User: A loop leucine stands out at the binding site of this bacterial MIP18 family-like domain-containing protein. How does my nanobody meet it?

Target: MSTFVTEELVYDALRTVLDPELGINIIDLGLVYVVTIGDDGRIGVTMTLTTPGCPMHASFSDDIEQTLWTSIPGLTGVDINLVWEPRWSPSMISNEGLAELGLI

Starting nanobody: EVQLVESGGGVVQPGGSLRLSCAASGFANLNSAQYWYRQAAGIERELIARILVGGSTYYVDSVKGRFTISRDNSENTMYLQMNSLRAEDTGLYYCAKLRSIDEYYAEHIWGQGTLVTVSS

Computed backbone of the complex, before any changes:
């Protein structure tokens, strides 16, 4: 049983992944809906994209997996689940994200 | 109405340096996320660097370590220092400021572009 994989470590790693258009991290952009951590150290990330049908989603998913593997010791697996419901909207951007974009 | 005007483009040899400027004009002094994009012939415009309100920067891998984005808010001007230029850096360079975000994603204010040509 791994005790080193935590939600905090996963969210910290995901905050290093930037949206290529806006340049803010995917957590502040509101793209990550659910994070799960199994007892065996397997991570599931349920997330969306700002533009449905974007051809870059496979490359983006690979970047996220690589980031998790390199940032978090003790992982046994990573599952990225890309979903389109609920649809992303600007209301999902965090207050920190809005401030960094100059929208508040 | 805010206008963006790029300058500083030109012809330079590989390994050379250029400094691009993006001057904002108009009556709005709103501090917002600011971006540099470039467009090579036949390719869609790509983000290469950005600077957020708090000063956080981002660079695409192809320019990291060679390009530096900066901003002087007292002059309403953003800069892109480009060092160690390569032929593949040739293109039109656009600055942008974020205007708004809606369900169709981001809307920017764009400059007209300044041409950078890197040739031996």
């Amino acid at each position: 049983m791994s005790t080193f994989v935590t939600e905090e470590l996963v969210y910290d790693a995901l905050r290093t992944v930037l949206d290529p258009e806006l340049g803010i991290n995917i957590i502040d952009l509101g793209l990550v809906y659910v994070v799960t951590i199994g007892d065996d150290g397997r991570i599931g990330v349920t997330m969306t994209l700002t533009t449905p049908g974007c051809p870059m989603h496979a490359s983006f998913s690979d970047d996220i997996e690589q980031t998790l593997w390199t940032s978090i010791p003790g992982l046994t697996g990573v599952d990225i689940n890309l979903v389109w419901e609920p649809r992303w909207s600007p209301s999902m951007i965090s207050n920190e994200g809005l401030a960094e974009l100059g929208l508040i | 109405e805010v206008q963006l005007v790029e300058s500083g483009g030109g012809v330079v040899q590989p390994g050379g340096s250029l400094r691009l400027s993006c001057a904002a004009s108009g009556f709005a002094n709103l501090n917002s996320a600011q971006y540099w994009y470039r467009q090579a012939a036949g390719i869609e415009r790509e983000l290469i660097a950005r600077i957020l309100v708090g000063g956080s920067t981002y660079y695409v891998d192809s320019v990291k370590g060679r390009f530096t984005i900066s901003r002087d808010n007292s002059e309403n001007t953003m800069y892109l220092q480009m060092n160690s230029l390569r032929a593949e850096d040739t293109g039109l360079y656009y600055c942008a400021k974020l205007r708004s975000i809606d369900e169709y994603y981001a809307e920017h204010i764009w400059g007209q572009g300044t041409l950078v040509t890197v040739s031996s």

Advisor: Every structure and binding change here comes from computation, with no measurement to confirm it. Numbering is sequential along each chain, not by antibody convention.

That leucine, target Leu22, touches the binder's Tyr35, Leu98 and Ile101. Nearby, CDR1 and CDR2 form backbone hydrogen bonds with target Leu101 and Glu100 at the end of a helix.

User: Val53 in CDR2 rests against target Glu100, and their backbones hydrogen-bond. How's binding affected by V53A?

Advisor: It isn't, really, in the prediction. Alanine loses the packing but keeps the backbone bond, probably the part that matters. The start remains the incumbent.

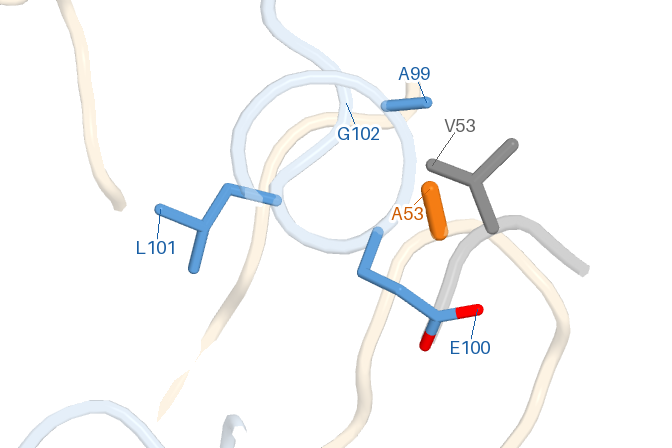
V53A beside target Ala99 through Gly102, with the old side chain gray, the new one orange and target residues blue. Only one of the repeated predictions is pictured each time, with dashes for its possible hydrogen bonds; the text follows the consensus of the predictions, so the two can differ.

User: Arg50 in CDR2 touches target Gly23 and bonds to its backbone, while Ala106 in CDR3 grazes target Leu22. R50G/A106L would impair recognition. True?

Advisor: Not true; predicted recognition improves, and this becomes the incumbent. Gly50 has no steady contact, but Leu106 reaches target Pro90 and Leu103. The pose shifts, bringing binder Ser32, Tyr37 and Tyr58 to target Gly102, Glu21 and Gly23 respectively, while binder Ile101 loses packing. Either removing the arginine's bulk or adding a nonpolar side chain could be responsible.

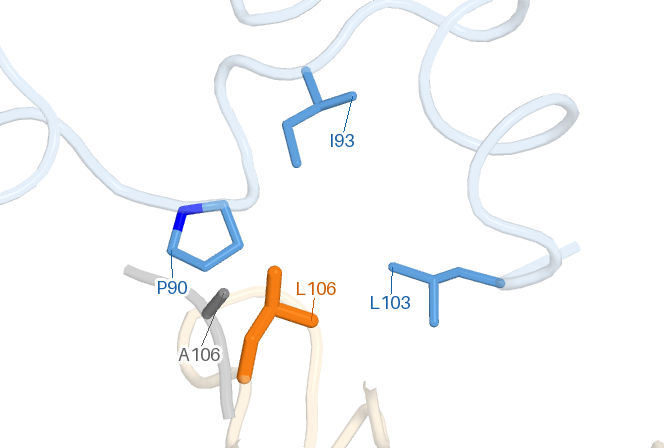
A106L with target Pro90, Ile93 and Leu103, the old binder overlaid on the new pose.

User: Tyr35 in CDR1 lies against target Leu22 and bonds to its backbone. Gly54 in CDR2 now only brushes target Glu100. Any binding benefit from Y35F/G54K?

Advisor: None. It's a large predicted liability, and no reliable pose emerges. Phenylalanine lacks the hydrogen-bonding hydroxyl, but lysine's bulk could also be responsible.

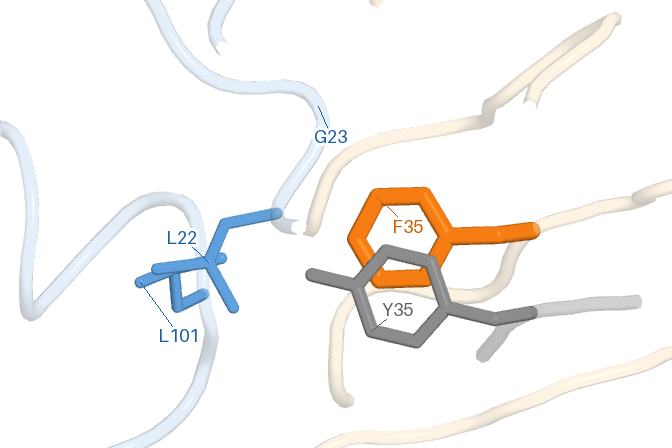
Y35F with target Leu22, Gly23 and Leu101.

User: In CDR3, Leu98 contacts target Leu22 and Leu101, and Tyr105 skims target Pro90. Does L98E/Y105I leave binding unchanged?

Advisor: No, predicted binding falls sharply, with no trustworthy pose. A charge between leucines is probably costly, though neither edit is tested alone.

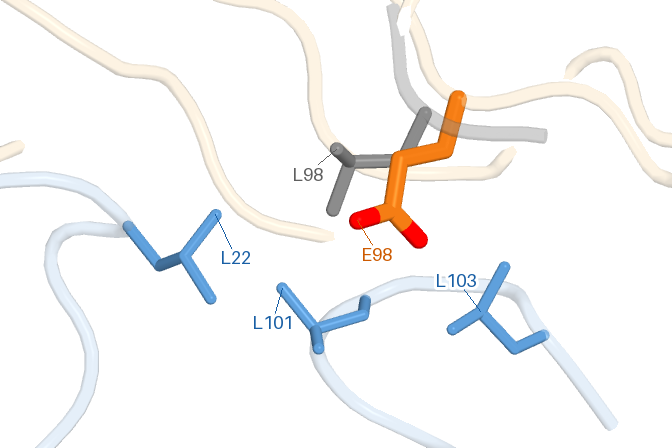
L98E overlaid on the earlier pose, with target Leu22, Leu101 and Leu103.

User: Binder Gly54 makes only slight contact with target Glu100, as does CDR3's Ser100 with target Leu103. Does G54S/S100L push affinity up or down?

Advisor: Up, as modelled, and both edits carry forward. Ser54 hydrogen-bonds to target Glu100. Leu100 covers target Pro90 and Leu103, although binder Leu106 leaves the latter and binder Glu103 loses a backbone bond to target Ser91. Each new side chain suits its partners, polar with polar and nonpolar with nonpolar, so either may help.

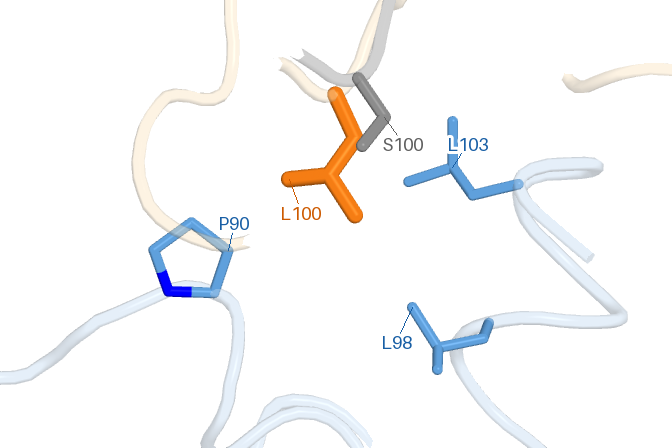
S100L with target Pro90, Leu98 and Leu103.

User: Ala33 in CDR1 nestles against target Leu101, their backbones bonded, and binder Ser54 has its bond to target Glu100. Does the A33F/S54Y mutant enhance binding?

Advisor: No, it greatly reduces predicted binding. The pose is too uncertain to read, but either ring might crowd the end of the target helix.

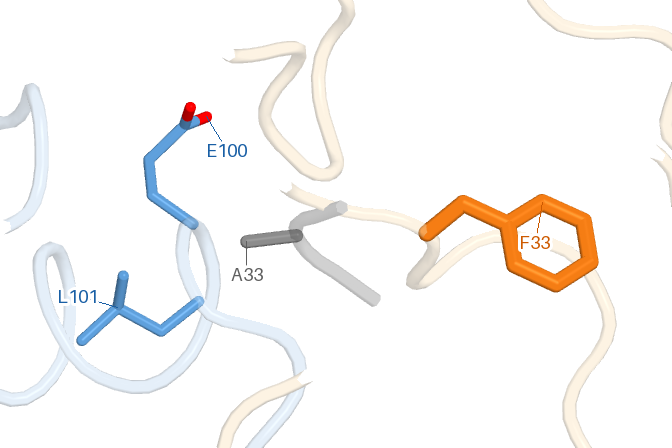
A33F overlaid on the earlier pose, with target Glu100 and Leu101.

User: Tyr58 in CDR2 touches target Leu18, Pro20 and Gly23. How's binding affected by Y58F?

Advisor: Positively, by prediction, making this the incumbent. Phe58 sits against target Leu22 and Gly23. Without its hydroxyl, the ring may settle more easily beside the leucine.

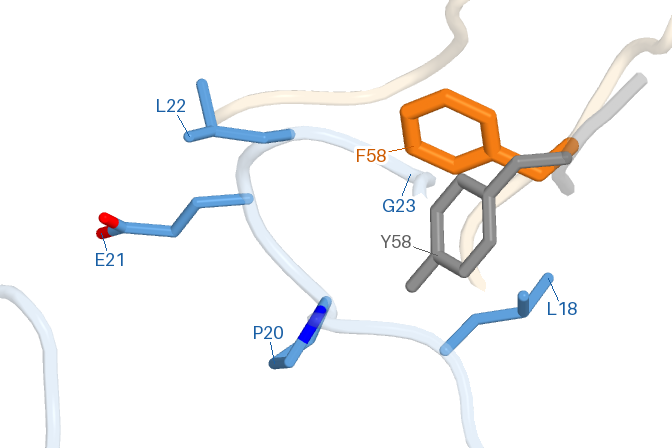
Y58F with target Leu18 and Pro20 through Gly23.

User: Binder Ala33 still holds target Leu101, and Tyr104 in CDR3 grazes target Pro90. A33W/Y104V would impair recognition. True?

Advisor: True, predicted recognition is severely impaired. Trp33 loses both bond and packing, while Val104 still grazes the proline and binder Val53 picks up target Ala99. Tryptophan's size is the likelier cause, though it isn't isolated.

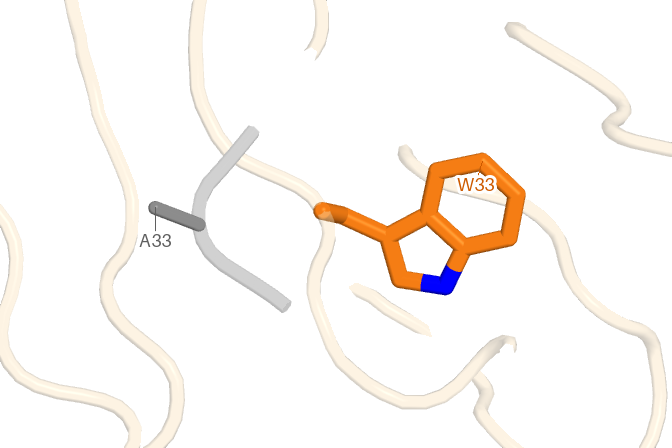
A33W, the old binder overlaid on the new pose, with no target residue near enough to draw.

User: Given that same glancing contact between binder Tyr104 and target Pro90, any benefit from Y104F?

Advisor: No predicted benefit, no harm. Phenylalanine touches just as lightly, suggesting the hydroxyl contributes little. The incumbent keeps tyrosine.

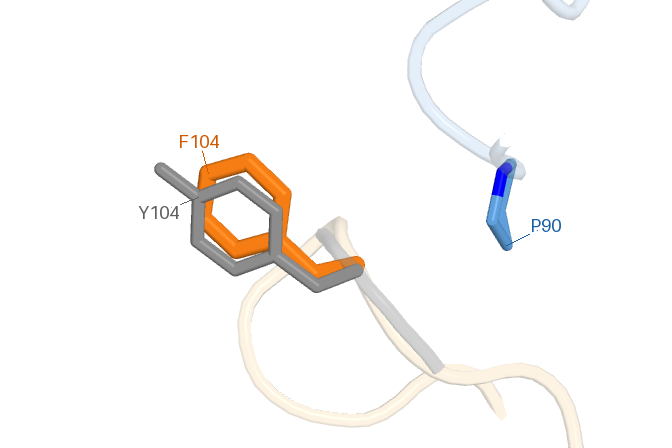
Y104F with target Pro90.

User: A33I/E103M replaces the alanine against target Leu101 and a CDR3 glutamate that skims target Pro90 and Ser91. Does it leave binding unchanged?

Advisor: No, computed binding drops steeply. Both positions keep their contacts, so those don't explain it. Strain from fitting a branched isoleucine is one possibility.

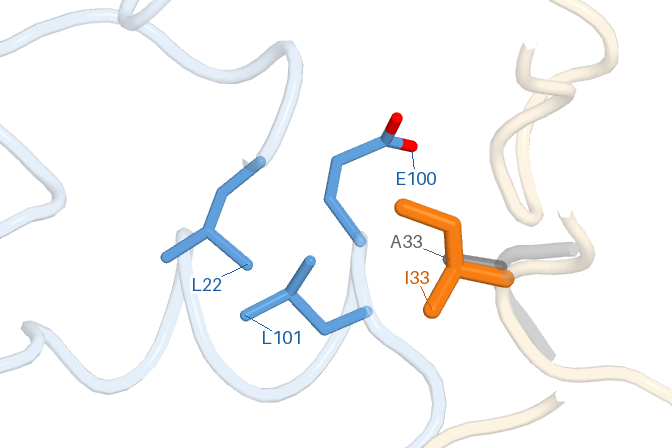
A33I with target Leu22, Glu100 and Leu101.

User: I'd welcome your opinion on whether A33T alone, at that contact with target Leu101, pushes affinity up or down.

Advisor: Down, in the prediction. Thr33 still touches the leucine but bonds to target Glu100's backbone instead, and binder Leu52 gains target Gly23. This single edit suggests that even modest enlargement disturbs the backbone pairing.

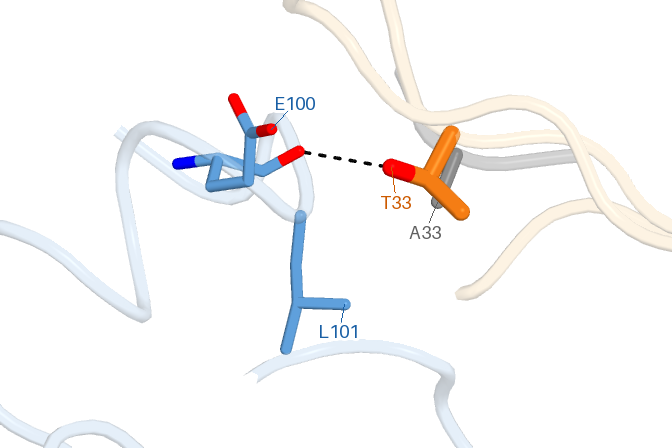
A33T with target Glu100 and Leu101.

User: Leu52 in CDR2 leans on target Ile24 and Glu100. Does the L52R mutant enhance binding?

Advisor: No, it strongly reduces predicted binding. Arg52 bonds to target Gly23's backbone and still touches Glu100, but loses Ile24. Binder Phe58 trades target Leu22 for Leu18, and binder Tyr37 bonds to target Glu21. The added hydrogen bonds apparently cannot repay the lost nonpolar packing.

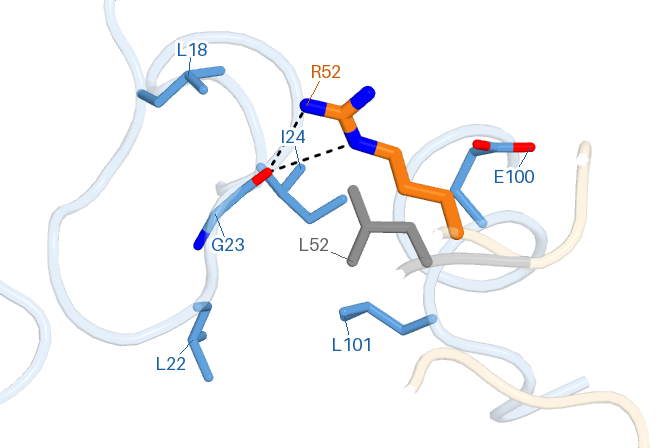
L52R with target Leu18, Leu22, Gly23, Ile24, Glu100 and Leu101.

User: Ala28 and Gln34 in CDR1 have no lasting target contact. How's binding affected by A28S/Q34T?

Advisor: Hardly at all, as modelled. Neither replacement engages the target, which probably explains it. The incumbent stays.

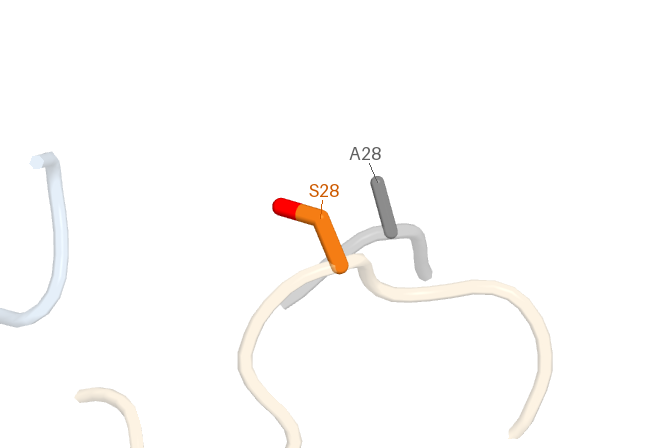
A28S, with no target residue near enough to draw.

User: Ser56 in CDR2 brushes target Glu100, and binder Glu103 brushes target Pro90 and Ser91. S56K/E103Y would impair recognition. True?

Advisor: Not true; predicted recognition stays about steady. Lys56 finds no stable partner and Tyr103 remains marginal, though binder Tyr104 gains target Ser89. Both edited positions seem peripheral, and neither edit is kept.

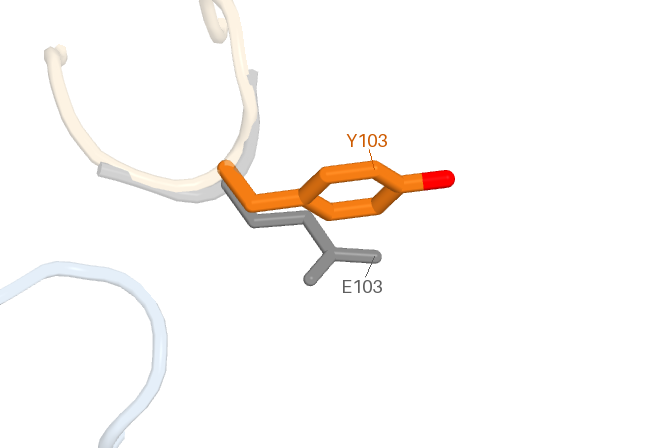
E103Y, with no target residue near enough to draw.

User: Asn29 in CDR1 bonds to target Gly102's backbone, and binder Phe58 covers target Leu22 and Gly23. Any benefit from N29S/F58Y?

Advisor: None. It's a predicted liability. Ser29 loses the bond, and Tyr58 exchanges target Leu22 for Leu18. That agrees with the earlier preference for phenylalanine, leaving the serine's share unclear.

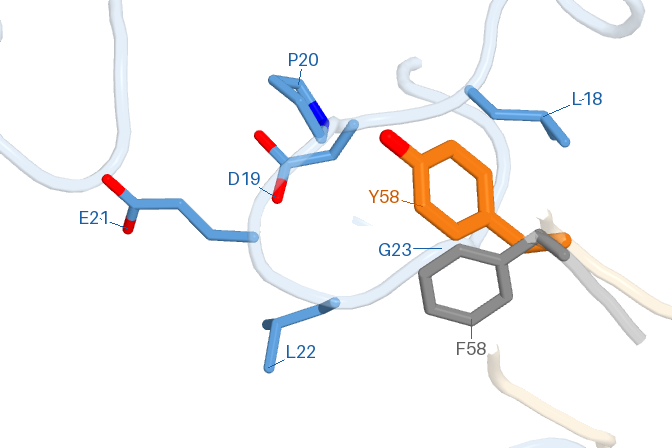
F58Y with target Leu18 through Gly23.

User: A33W/S56N changes the alanine paired with target Leu101 and the serine grazing target Glu100. Does it leave binding unchanged?

Advisor: No, expected binding goes far down. Trp33 again has no steady contact, binder Ser32 loses target Gly102, and Asn56 stays marginal. Crowding at position 33 would fit every substitution tried there.

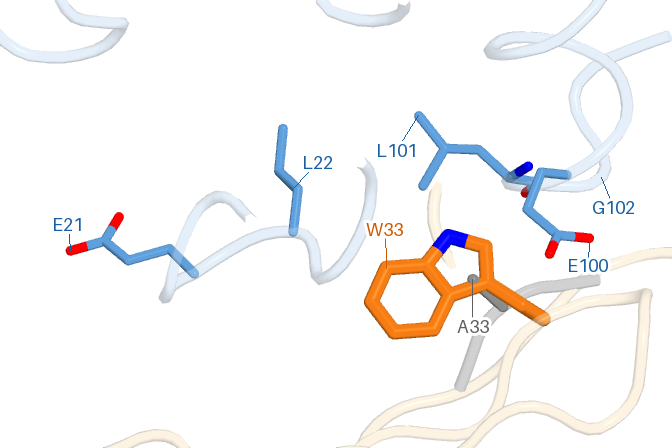
A33W with target Glu21, Leu22, Glu100, Leu101 and Gly102.

User: Which design comes out best?

Advisor: The incumbent carrying R50G/G54S/Y58F/S100L/A106L. It has a confidently modelled interface and is predicted to bind far better than the start.

Its sequence: EVQLVESGGGVVQPGGSLRLSCAASGFANLNSAQYWYRQAAGIERELIAGILVSGSTFYVDSVKGRFTISRDNSENTMYLQMNSLRAEDTGLYYCAKLRLIDEYYLEHIWGQGTLVTVSS

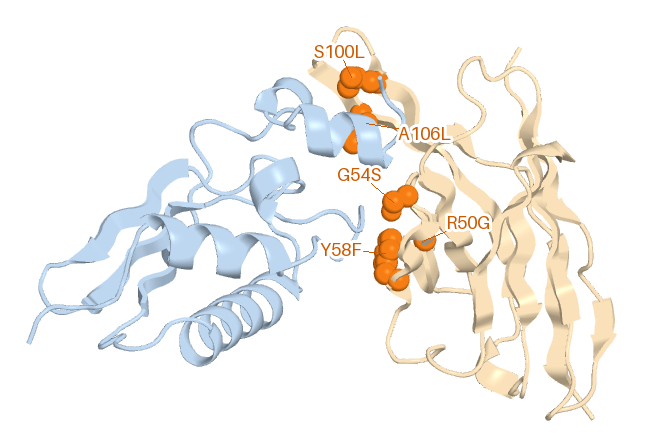
The final complex, target pale blue and binder pale orange, with side chains that differ from the start as orange spheres.

User: What does this target want from a binder?

Advisor: The predictions favor nonpolar cover for target Leu22, supplied in the final design by binder Tyr35, Phe58, Leu98 and Leu106, with Tyr35 also bonding to its backbone. They likewise favor binder Leu52 against target Ile24, and the design placing Leu100 against target Pro90 and Leu103.

At the helix end, they favor close backbone pairing: binder Ala33 with target Leu101, and valine or alanine at binder position 53 with target Glu100. Small polar Ser54 and Asn29 on the binder add hydrogen bonds alongside. The binder's Gly50, Ser54, Leu100 and Leu106 arrive in paired edits, so their individual worth is unresolved.

The predictions argue against enlarging binder Ala33, putting arginine at 52 or restoring the hydroxyl at 58. Less certainly, they disfavor a charge at 98, bulk at 54 and removing Tyr35's hydroxyl.